The target is a MutT/nudix family protein from Rothia.

Target sequence: MSFPVPRAPKMRTLLTASYTPVHREVSAGGIIIDFARQSLPAAIIARINRAGRVEWCLPKGHIEEAETLEEAAQREIEEETGIRGDILHSLGNIEYWFTSSGQRIHKTVHHYLLKATGGEITIDNDPDHEAVDVAWVPFTDLNRRLSFANERHIADLAREFIQSRL

Starting antibody Fv, with residues numbered sequentially along each chain: VH: QVQLQESGPGLVKPSETLSLTCTVSGGSISGYSWSWIRQPPGKGLEWIGYIYSNGNTNYNPSLRSRVTISVDTSKNQFSLKLSSVTAADTAVYYCARGLGKRAVPKDALGIWGQGTMVTVSS VL: DIQMTQSPSSLSASVGDRVTITCQASQDTFRFLNWYQQKPGKAPKLLIYDVTNLHTGVPSRFSGSGSGTDFTFTISSLQPEDIATYYCQQDLVSPYTFGLGTKVDIK

Every structure and every binding outcome described here is computed, not measured, so experiments could tell a different story.

## Heavy-chain Y50V with light-chain L92F

The mutant heavy-chain Y50V/light-chain L92F is worth a look, because it is predicted to impair binding to the target severely. In the starting design, which is the first reference, heavy-chain Tyr50 in CDR-H2 hydrogen-bonds to target Asp86, and light-chain Leu92 in CDR-L3 rests against target Phe35. With both substitutions, the model no longer places either residue reliably. Valine can't make a side-chain hydrogen bond, which may contribute, but the pair was tried together, so neither change can be blamed alone. The reference stays as it was.

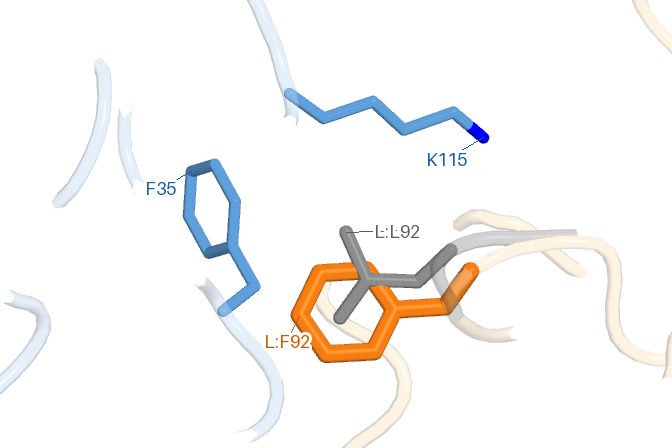
Light-chain L92F, with the old side chain in gray, the new one in orange, and target Phe35 and Lys115 in blue. Here and below, any dashes link polar atoms that lie close in one sampled model; a bond that most other predictions lack is treated as absent in the text.

## Light-chain F30L

Given light-chain F30L, the model would expect binding that is about unaltered. Phe30 in CDR-L1 sits among target Phe35, Leu40, Ile162, Arg165 and Leu166, and its backbone hydrogen-bonds to Arg165. Leu30 keeps that hydrogen bond and all of the packing except the contact with Leu40. Leucine is also greasy and fairly bulky, which probably lets it stand in for the aromatic ring. With no predicted gain, the reference keeps Phe30.

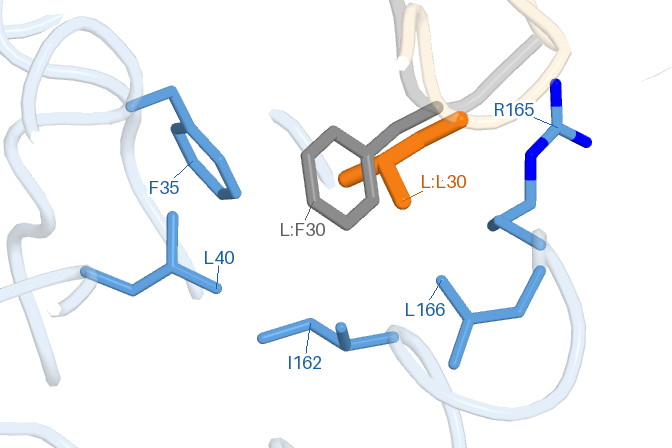
Light-chain F30L beside target Phe35, Leu40, Ile162, Arg165 and Leu166.

## Heavy-chain D107S

The heavy-chain D107S mutant showed roughly unchanged predicted binding to the target. Asp107 in CDR-H3 forms a salt bridge with target Lys115, but it also sits near the negative charge of target Asp86. Ser107 only grazes Lys115, so the attraction and the repulsion both go. These may roughly cancel out. The backbone of light-chain Leu92 also picks up a hydrogen bond to Lys115 in this model. Asp107 stays in the reference.

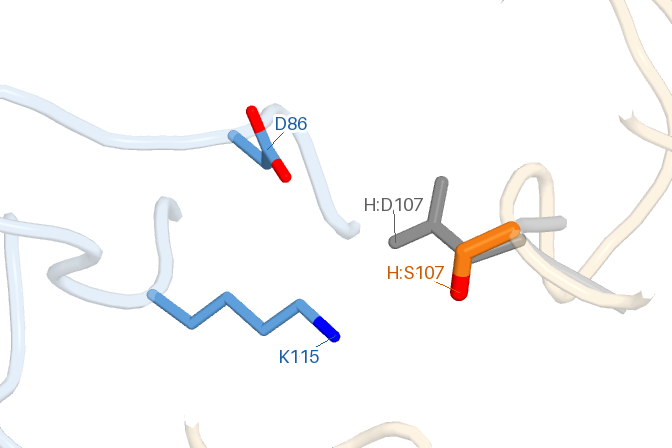
Heavy-chain D107S beside target Asp86 and Lys115.

## Heavy-chain T57V with light-chain F30H

By the model's reckoning, the mutant heavy-chain T57V/light-chain F30H is a far weaker binder than the reference. Heavy-chain Thr57 in CDR-H2 has little to lose, since it makes only slight contact with target Arg84, and Val57 makes no steady contact at all. The larger change is at light-chain position 30. His30 keeps its backbone hydrogen bond to target Arg165 and its contact with Phe35, but loses the packing on Leu40, Ile162, Arg165 and Leu166. Histidine's polarity may suit this greasy patch poorly, though the paired test leaves the cause unproven. The reference is unchanged.

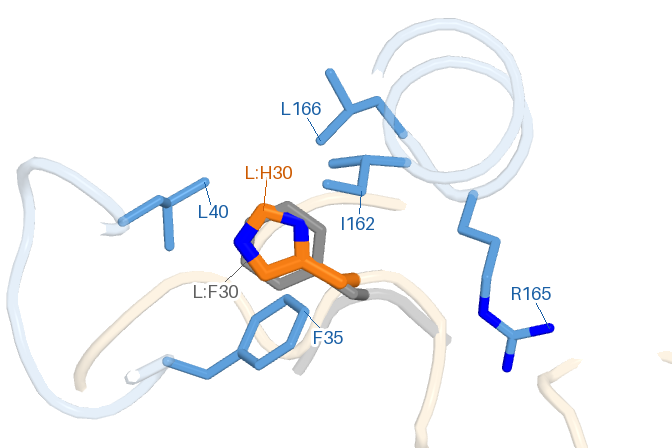
Light-chain F30H beside target Phe35, Leu40, Ile162, Arg165 and Leu166.

## Light-chain F30W

Binding was evaluated for light-chain F30W, which is predicted to hurt it badly. Trp30 still touches target Phe35, Leu40, Ile162 and Leu166, and its backbone still hydrogen-bonds to Arg165, but its packing on Arg165 is gone. Nearby, light-chain Gln27 loses the hydrogen bond from its side chain to the backbone of Phe35. Tryptophan's extra bulk may disturb the surroundings, but so many contacts survive that they don't fully explain so large a predicted drop. Phe30 remains in the reference.

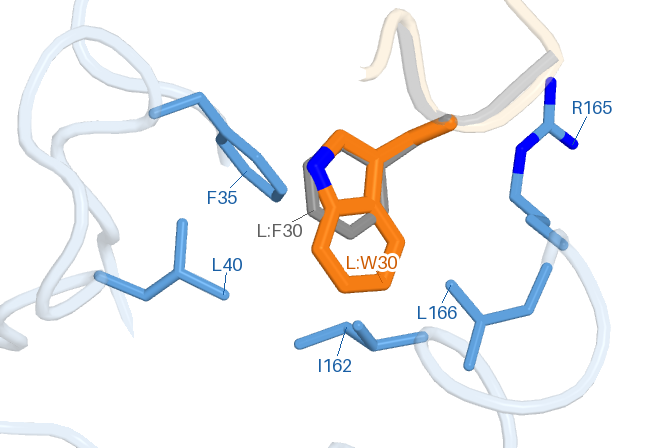
Light-chain F30W beside target Phe35, Leu40, Ile162, Arg165 and Leu166.

## Heavy-chain N56R with light-chain V93L

The mutant heavy-chain N56R/light-chain V93L is worth a look, because it is predicted to improve binding to the target. Heavy-chain Asn56 in CDR-H2 makes only passing contact with target Gln74. Arg56 lies against Gln74, forms a salt bridge with Asp86, and hydrogen-bonds through its side chain to the backbone of Gly85. Light-chain Leu93 in CDR-L3 keeps valine's contacts with target Phe35 and Ala36. Arginine's positive charge plausibly suits this acidic spot, but the two substitutions arrived together and the credit can't be divided. Both carry forward in the new reference.

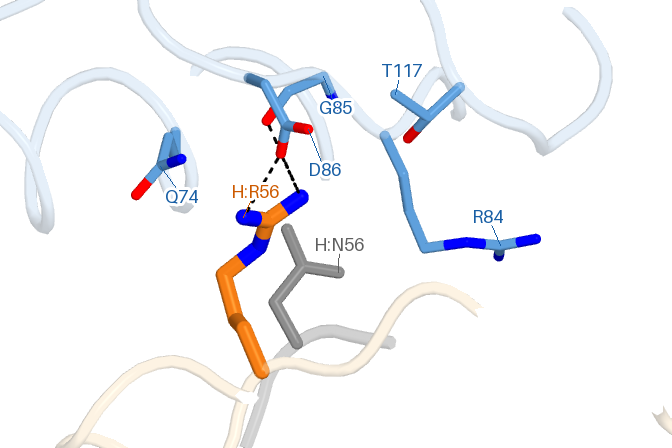
Heavy-chain N56R beside target Gln74, Arg84, Gly85, Asp86 and Thr117.

## Heavy-chain V104I

Given heavy-chain V104I, the model would expect binding that is about unaltered. Val104 in CDR-H3 lightly meets target Leu88 and Arg165, whereas Ile104 settles against His89 and Phe161. Elsewhere, heavy-chain Arg56 loses its salt bridge with target Asp86. The new hydrophobic contacts may offset that loss, though the contacts alone can't settle it. The reference keeps Val104.

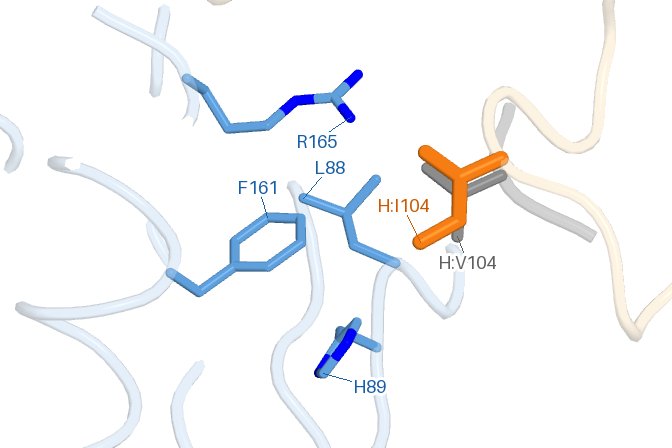
Heavy-chain V104I beside target Leu88, His89, Phe161 and Arg165.

## Heavy-chain K106Q with light-chain L92A

The mutant heavy-chain K106Q/light-chain L92A showed strongly reduced predicted binding to the target. In the reference, heavy-chain Lys106 in CDR-H3 has only a fleeting contact with target Ile87. Light-chain Leu92 does more: its side chain covers target Phe35 and its backbone hydrogen-bonds to Lys115. The model finds no dependable position for either new residue. Alanine's small side chain would leave less surface to cover Phe35, which is a possible reason, but K106Q was present too. The reference stands.

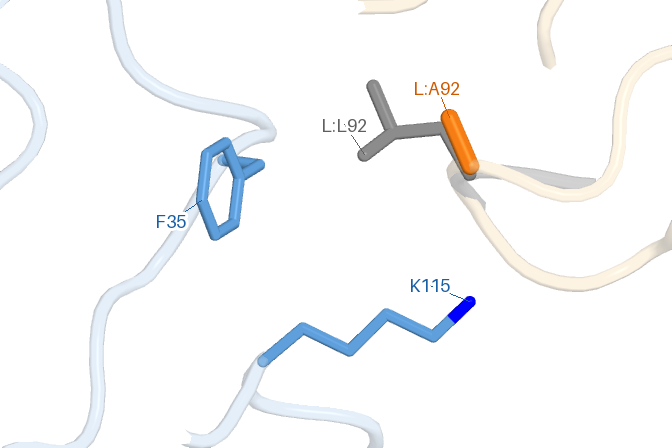
Light-chain L92A, laid onto the earlier design's pose, beside target Phe35 and Lys115.

## Light-chain L92D

By the model's reckoning, the light-chain L92D mutant is a far weaker binder than the reference. This time position 92 changes alone, so the predicted loss belongs to this substitution. Leu92 offers a greasy side chain to target Phe35, and Asp92 replaces it with a negative charge. Target Lys115 is close by, yet any attraction to it doesn't rescue the mutant, whose placement on the target becomes unreliable. A charged group is probably a poor partner for Phe35's ring. Leu92 stays in the reference.

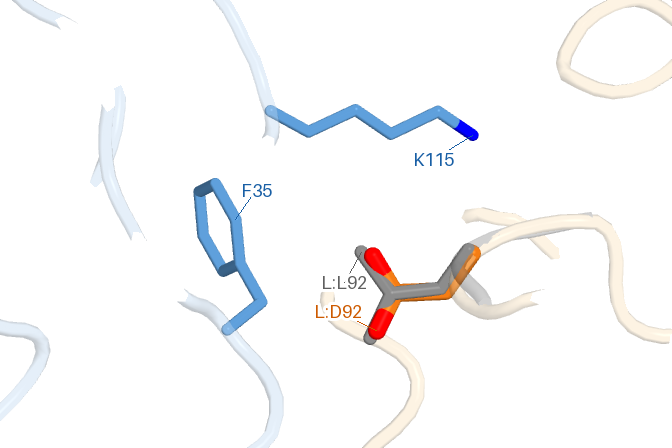
Light-chain L92D, laid onto the earlier design's pose, beside target Phe35 and Lys115.

## Heavy-chain Y50A

Binding was evaluated for heavy-chain Y50A, which is predicted to hurt it. Tyr50 hydrogen-bonds to target Asp86, while Ala50 has no steady contact with the target. The neighboring Arg56 also loses its packing on target Gln74 and its hydrogen bond to the backbone of Gly85. A new contact between heavy-chain Ala103 and target Glu70 doesn't make up the difference. Alanine lacks both tyrosine's ring and its hydroxyl, which likely matters here. The reference retains Tyr50.

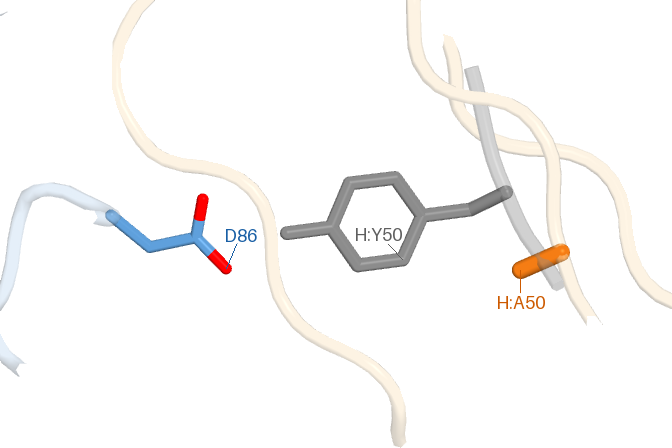
Heavy-chain Y50A beside target Asp86.

## Heavy-chain D107Q with light-chain L92Y

The mutant heavy-chain D107Q/light-chain L92Y is worth a look, because it is predicted to impair binding to the target severely. Heavy-chain Asp107 pairs with target Lys115 in the reference, and light-chain Leu92 packs against Phe35. Neither Gln107 nor Tyr92 gets a trustworthy placement. Glutamine is uncharged and can't replace the salt bridge, but D107S lost it too without a predicted penalty. That makes L92Y the likelier source of trouble, though this pair doesn't prove it. The reference is kept.

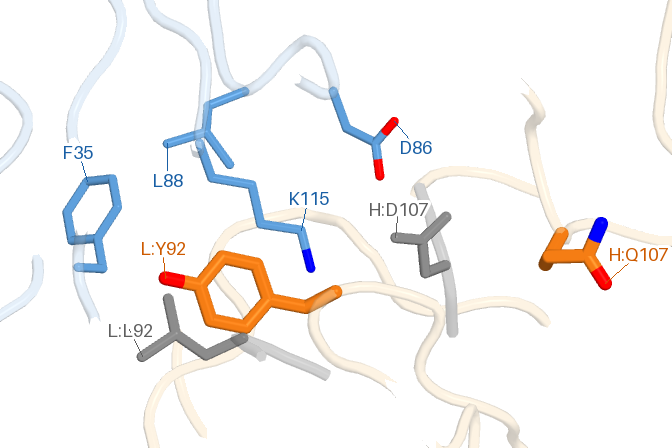
Light-chain L92Y and heavy-chain D107Q beside target Phe35, Asp86, Leu88 and Lys115.

## Heavy-chain V104M

Given heavy-chain V104M, the model would expect binding that is about unaltered. Val104's light contacts with target Leu88 and Arg165 give way to an equally light one between Met104 and His89. Heavy-chain Arg102 now lies against target Thr68. One weak hydrophobic contact has been swapped for another, which fits the flat result. Val104 remains in the reference.

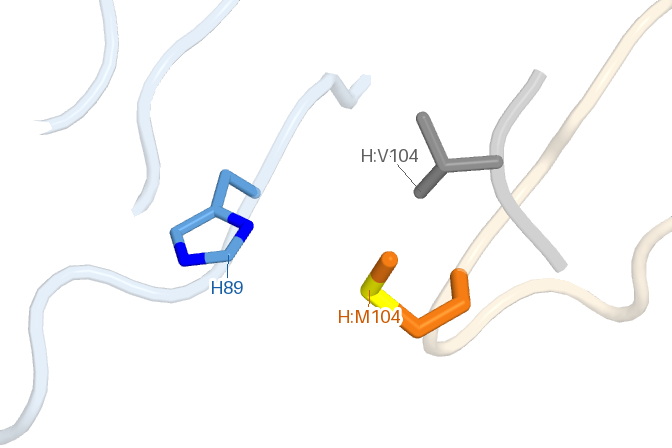
Heavy-chain V104M, with the old binder laid onto the new pose, beside target His89.

## Light-chain L93S

The light-chain L93S mutant showed reduced predicted binding to the target. Leu93 covers target Phe35 and Ala36, while Ser93 just brushes Ala36. In CDR-L1, Phe30 loses its contact with target Leu40, and the backbones of Phe30 and Arg31 lose their hydrogen bonds to Arg165. New contacts appear too, including a salt bridge between light-chain Asp28 and target Arg165, but they don't compensate. Serine is small and polar, so it probably covers this hydrophobic patch poorly. The reference keeps Leu93.

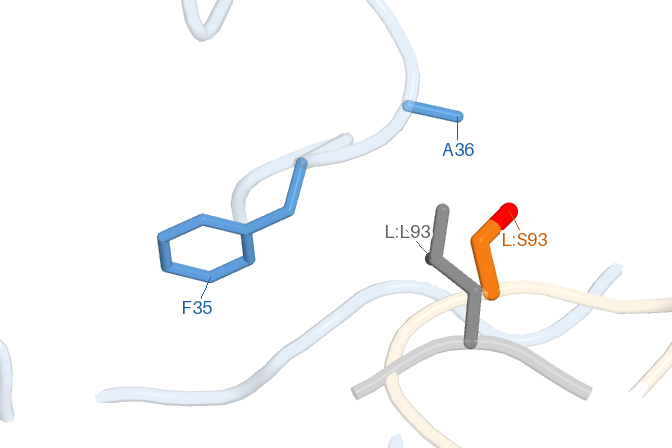
Light-chain L93S beside target Phe35 and Ala36.

## Heavy-chain Y52R

By the model's reckoning, the heavy-chain Y52R mutant is a stronger binder than the reference. Tyr52 in CDR-H2 has marginal contact with target Gln74 and Asp86, whereas Arg52 forms a salt bridge with Asp86. Arg56 shifts to a salt bridge with target Glu78 and packs on Arg84, despite the like charge there. It gives up Gln74 and the backbone of Gly85, and heavy-chain Tyr50 loses its hydrogen bond to Asp86. Two arginines facing two acidic residues is a plausible reason for the gain. Y52R joins N56R and V93L in the new reference.

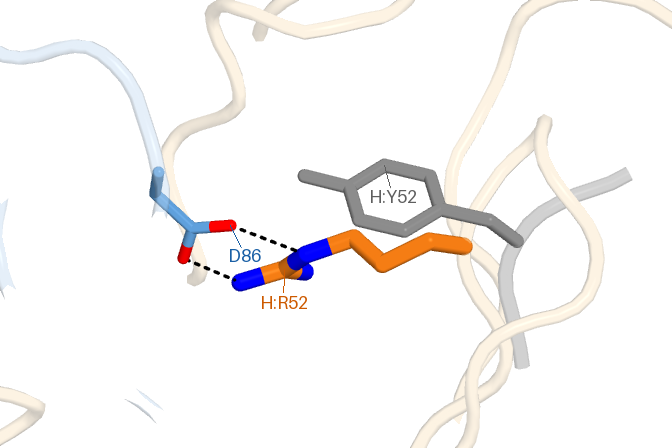
Heavy-chain Y52R, with the old binder laid onto the new pose, beside target Asp86.

## Light-chain F30I

Binding was evaluated for light-chain F30I, which is predicted to hurt it. In the current reference, Phe30 packs on target Phe35, Leu40, Ile162 and Leu166. Ile30 keeps only Phe35 from that set, adding packing and a backbone hydrogen bond to Arg165. The lost hydrophobic contacts probably outweigh the new ones. Being hydrophobic is evidently not enough here, since leucine was predicted to be tolerated in the starting design. Phe30 stays.

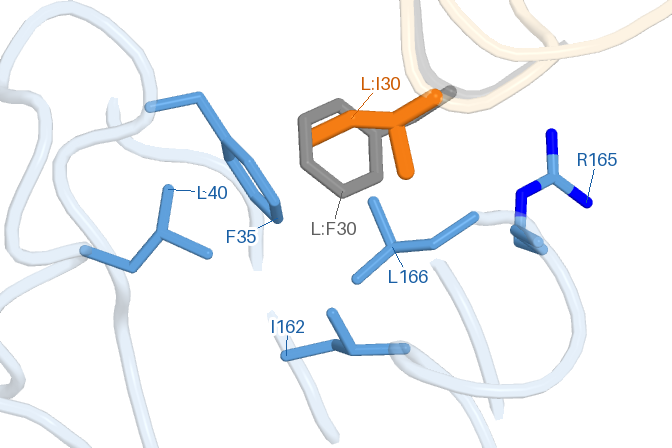
Light-chain F30I beside target Phe35, Leu40, Ile162, Arg165 and Leu166.

## Heavy-chain P105E

Heavy-chain P105E is worth a look, because the model predicts that it barely moves binding to the target. Pro105 in CDR-H3 rests against target Asp86. Glu105 does too, but brings a negative charge close to Asp86's own. That repulsion should be unfavorable, yet no clear penalty is predicted, and the contacts don't say why. The reference keeps Pro105.

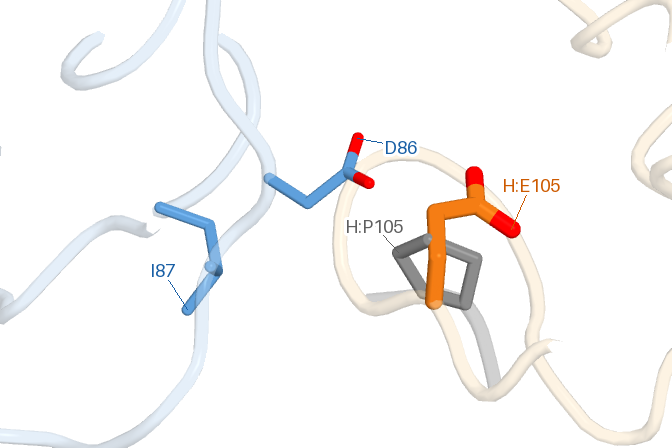
Heavy-chain P105E beside target Asp86 and Ile87.

## The final design

The best design overall carries heavy-chain Y52R and N56R and light-chain V93L. It is predicted to bind far better than the starting antibody, with a confidently modelled interface.

Final design: VH: QVQLQESGPGLVKPSETLSLTCTVSGGSISGYSWSWIRQPPGKGLEWIGYIRSNGRTNYNPSLRSRVTISVDTSKNQFSLKLSSVTAADTAVYYCARGLGKRAVPKDALGIWGQGTMVTVSS VL: DIQMTQSPSSLSASVGDRVTITCQASQDTFRFLNWYQQKPGKAPKLLIYDVTNLHTGVPSRFSGSGSGTDFTFTISSLQPEDIATYYCQQDLLSPYTFGLGTKVDIK

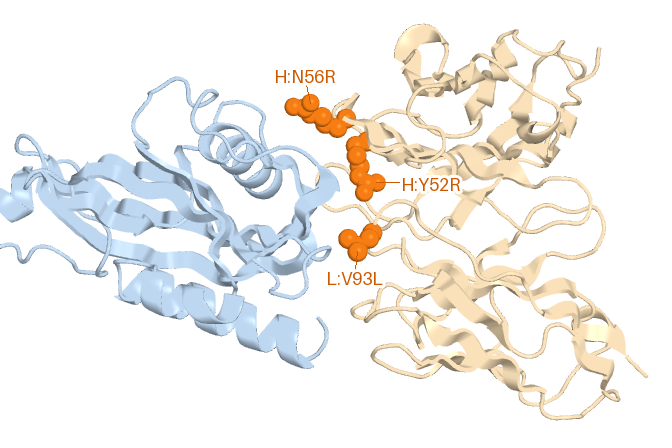
The whole final complex, with the target in pale blue, the binder in pale orange, and the side chains that differ from the start as orange spheres.

## What this target wants from a binder

The predictions favor a binder that meets two different surfaces. On the acidic one, around target Asp86 and Glu78, they favor positive side chains from CDR-H2. Arg52 earns its place alone, while Arg56 arrived alongside V93L, so its share is uncertain. Tyr50 is best not cut back to alanine, even though its hydrogen bond to Asp86 is absent from the final model.

The other surface is greasy and centers on target Phe35, with Ala36, Leu40, Ile162 and Leu166 nearby. Light-chain position 30 favors phenylalanine. Leucine looks tolerable, isoleucine and tryptophan look harmful, and histidine is doubtful because it was tested only in a pair. Position 92 favors leucine: aspartate fails alone, and phenylalanine, alanine and tyrosine all appear in failing pairs. Position 93 needs a hydrophobic side chain, with leucine predicted to be better than serine.

CDR-H3 looks more forgiving. Position 104 accepts valine, isoleucine or methionine, position 105 accepts proline or glutamate, and Asp107 can become serine, all with little predicted change. The main things to avoid are polar or charged side chains against Phe35, and trimming away the side chains that cover it.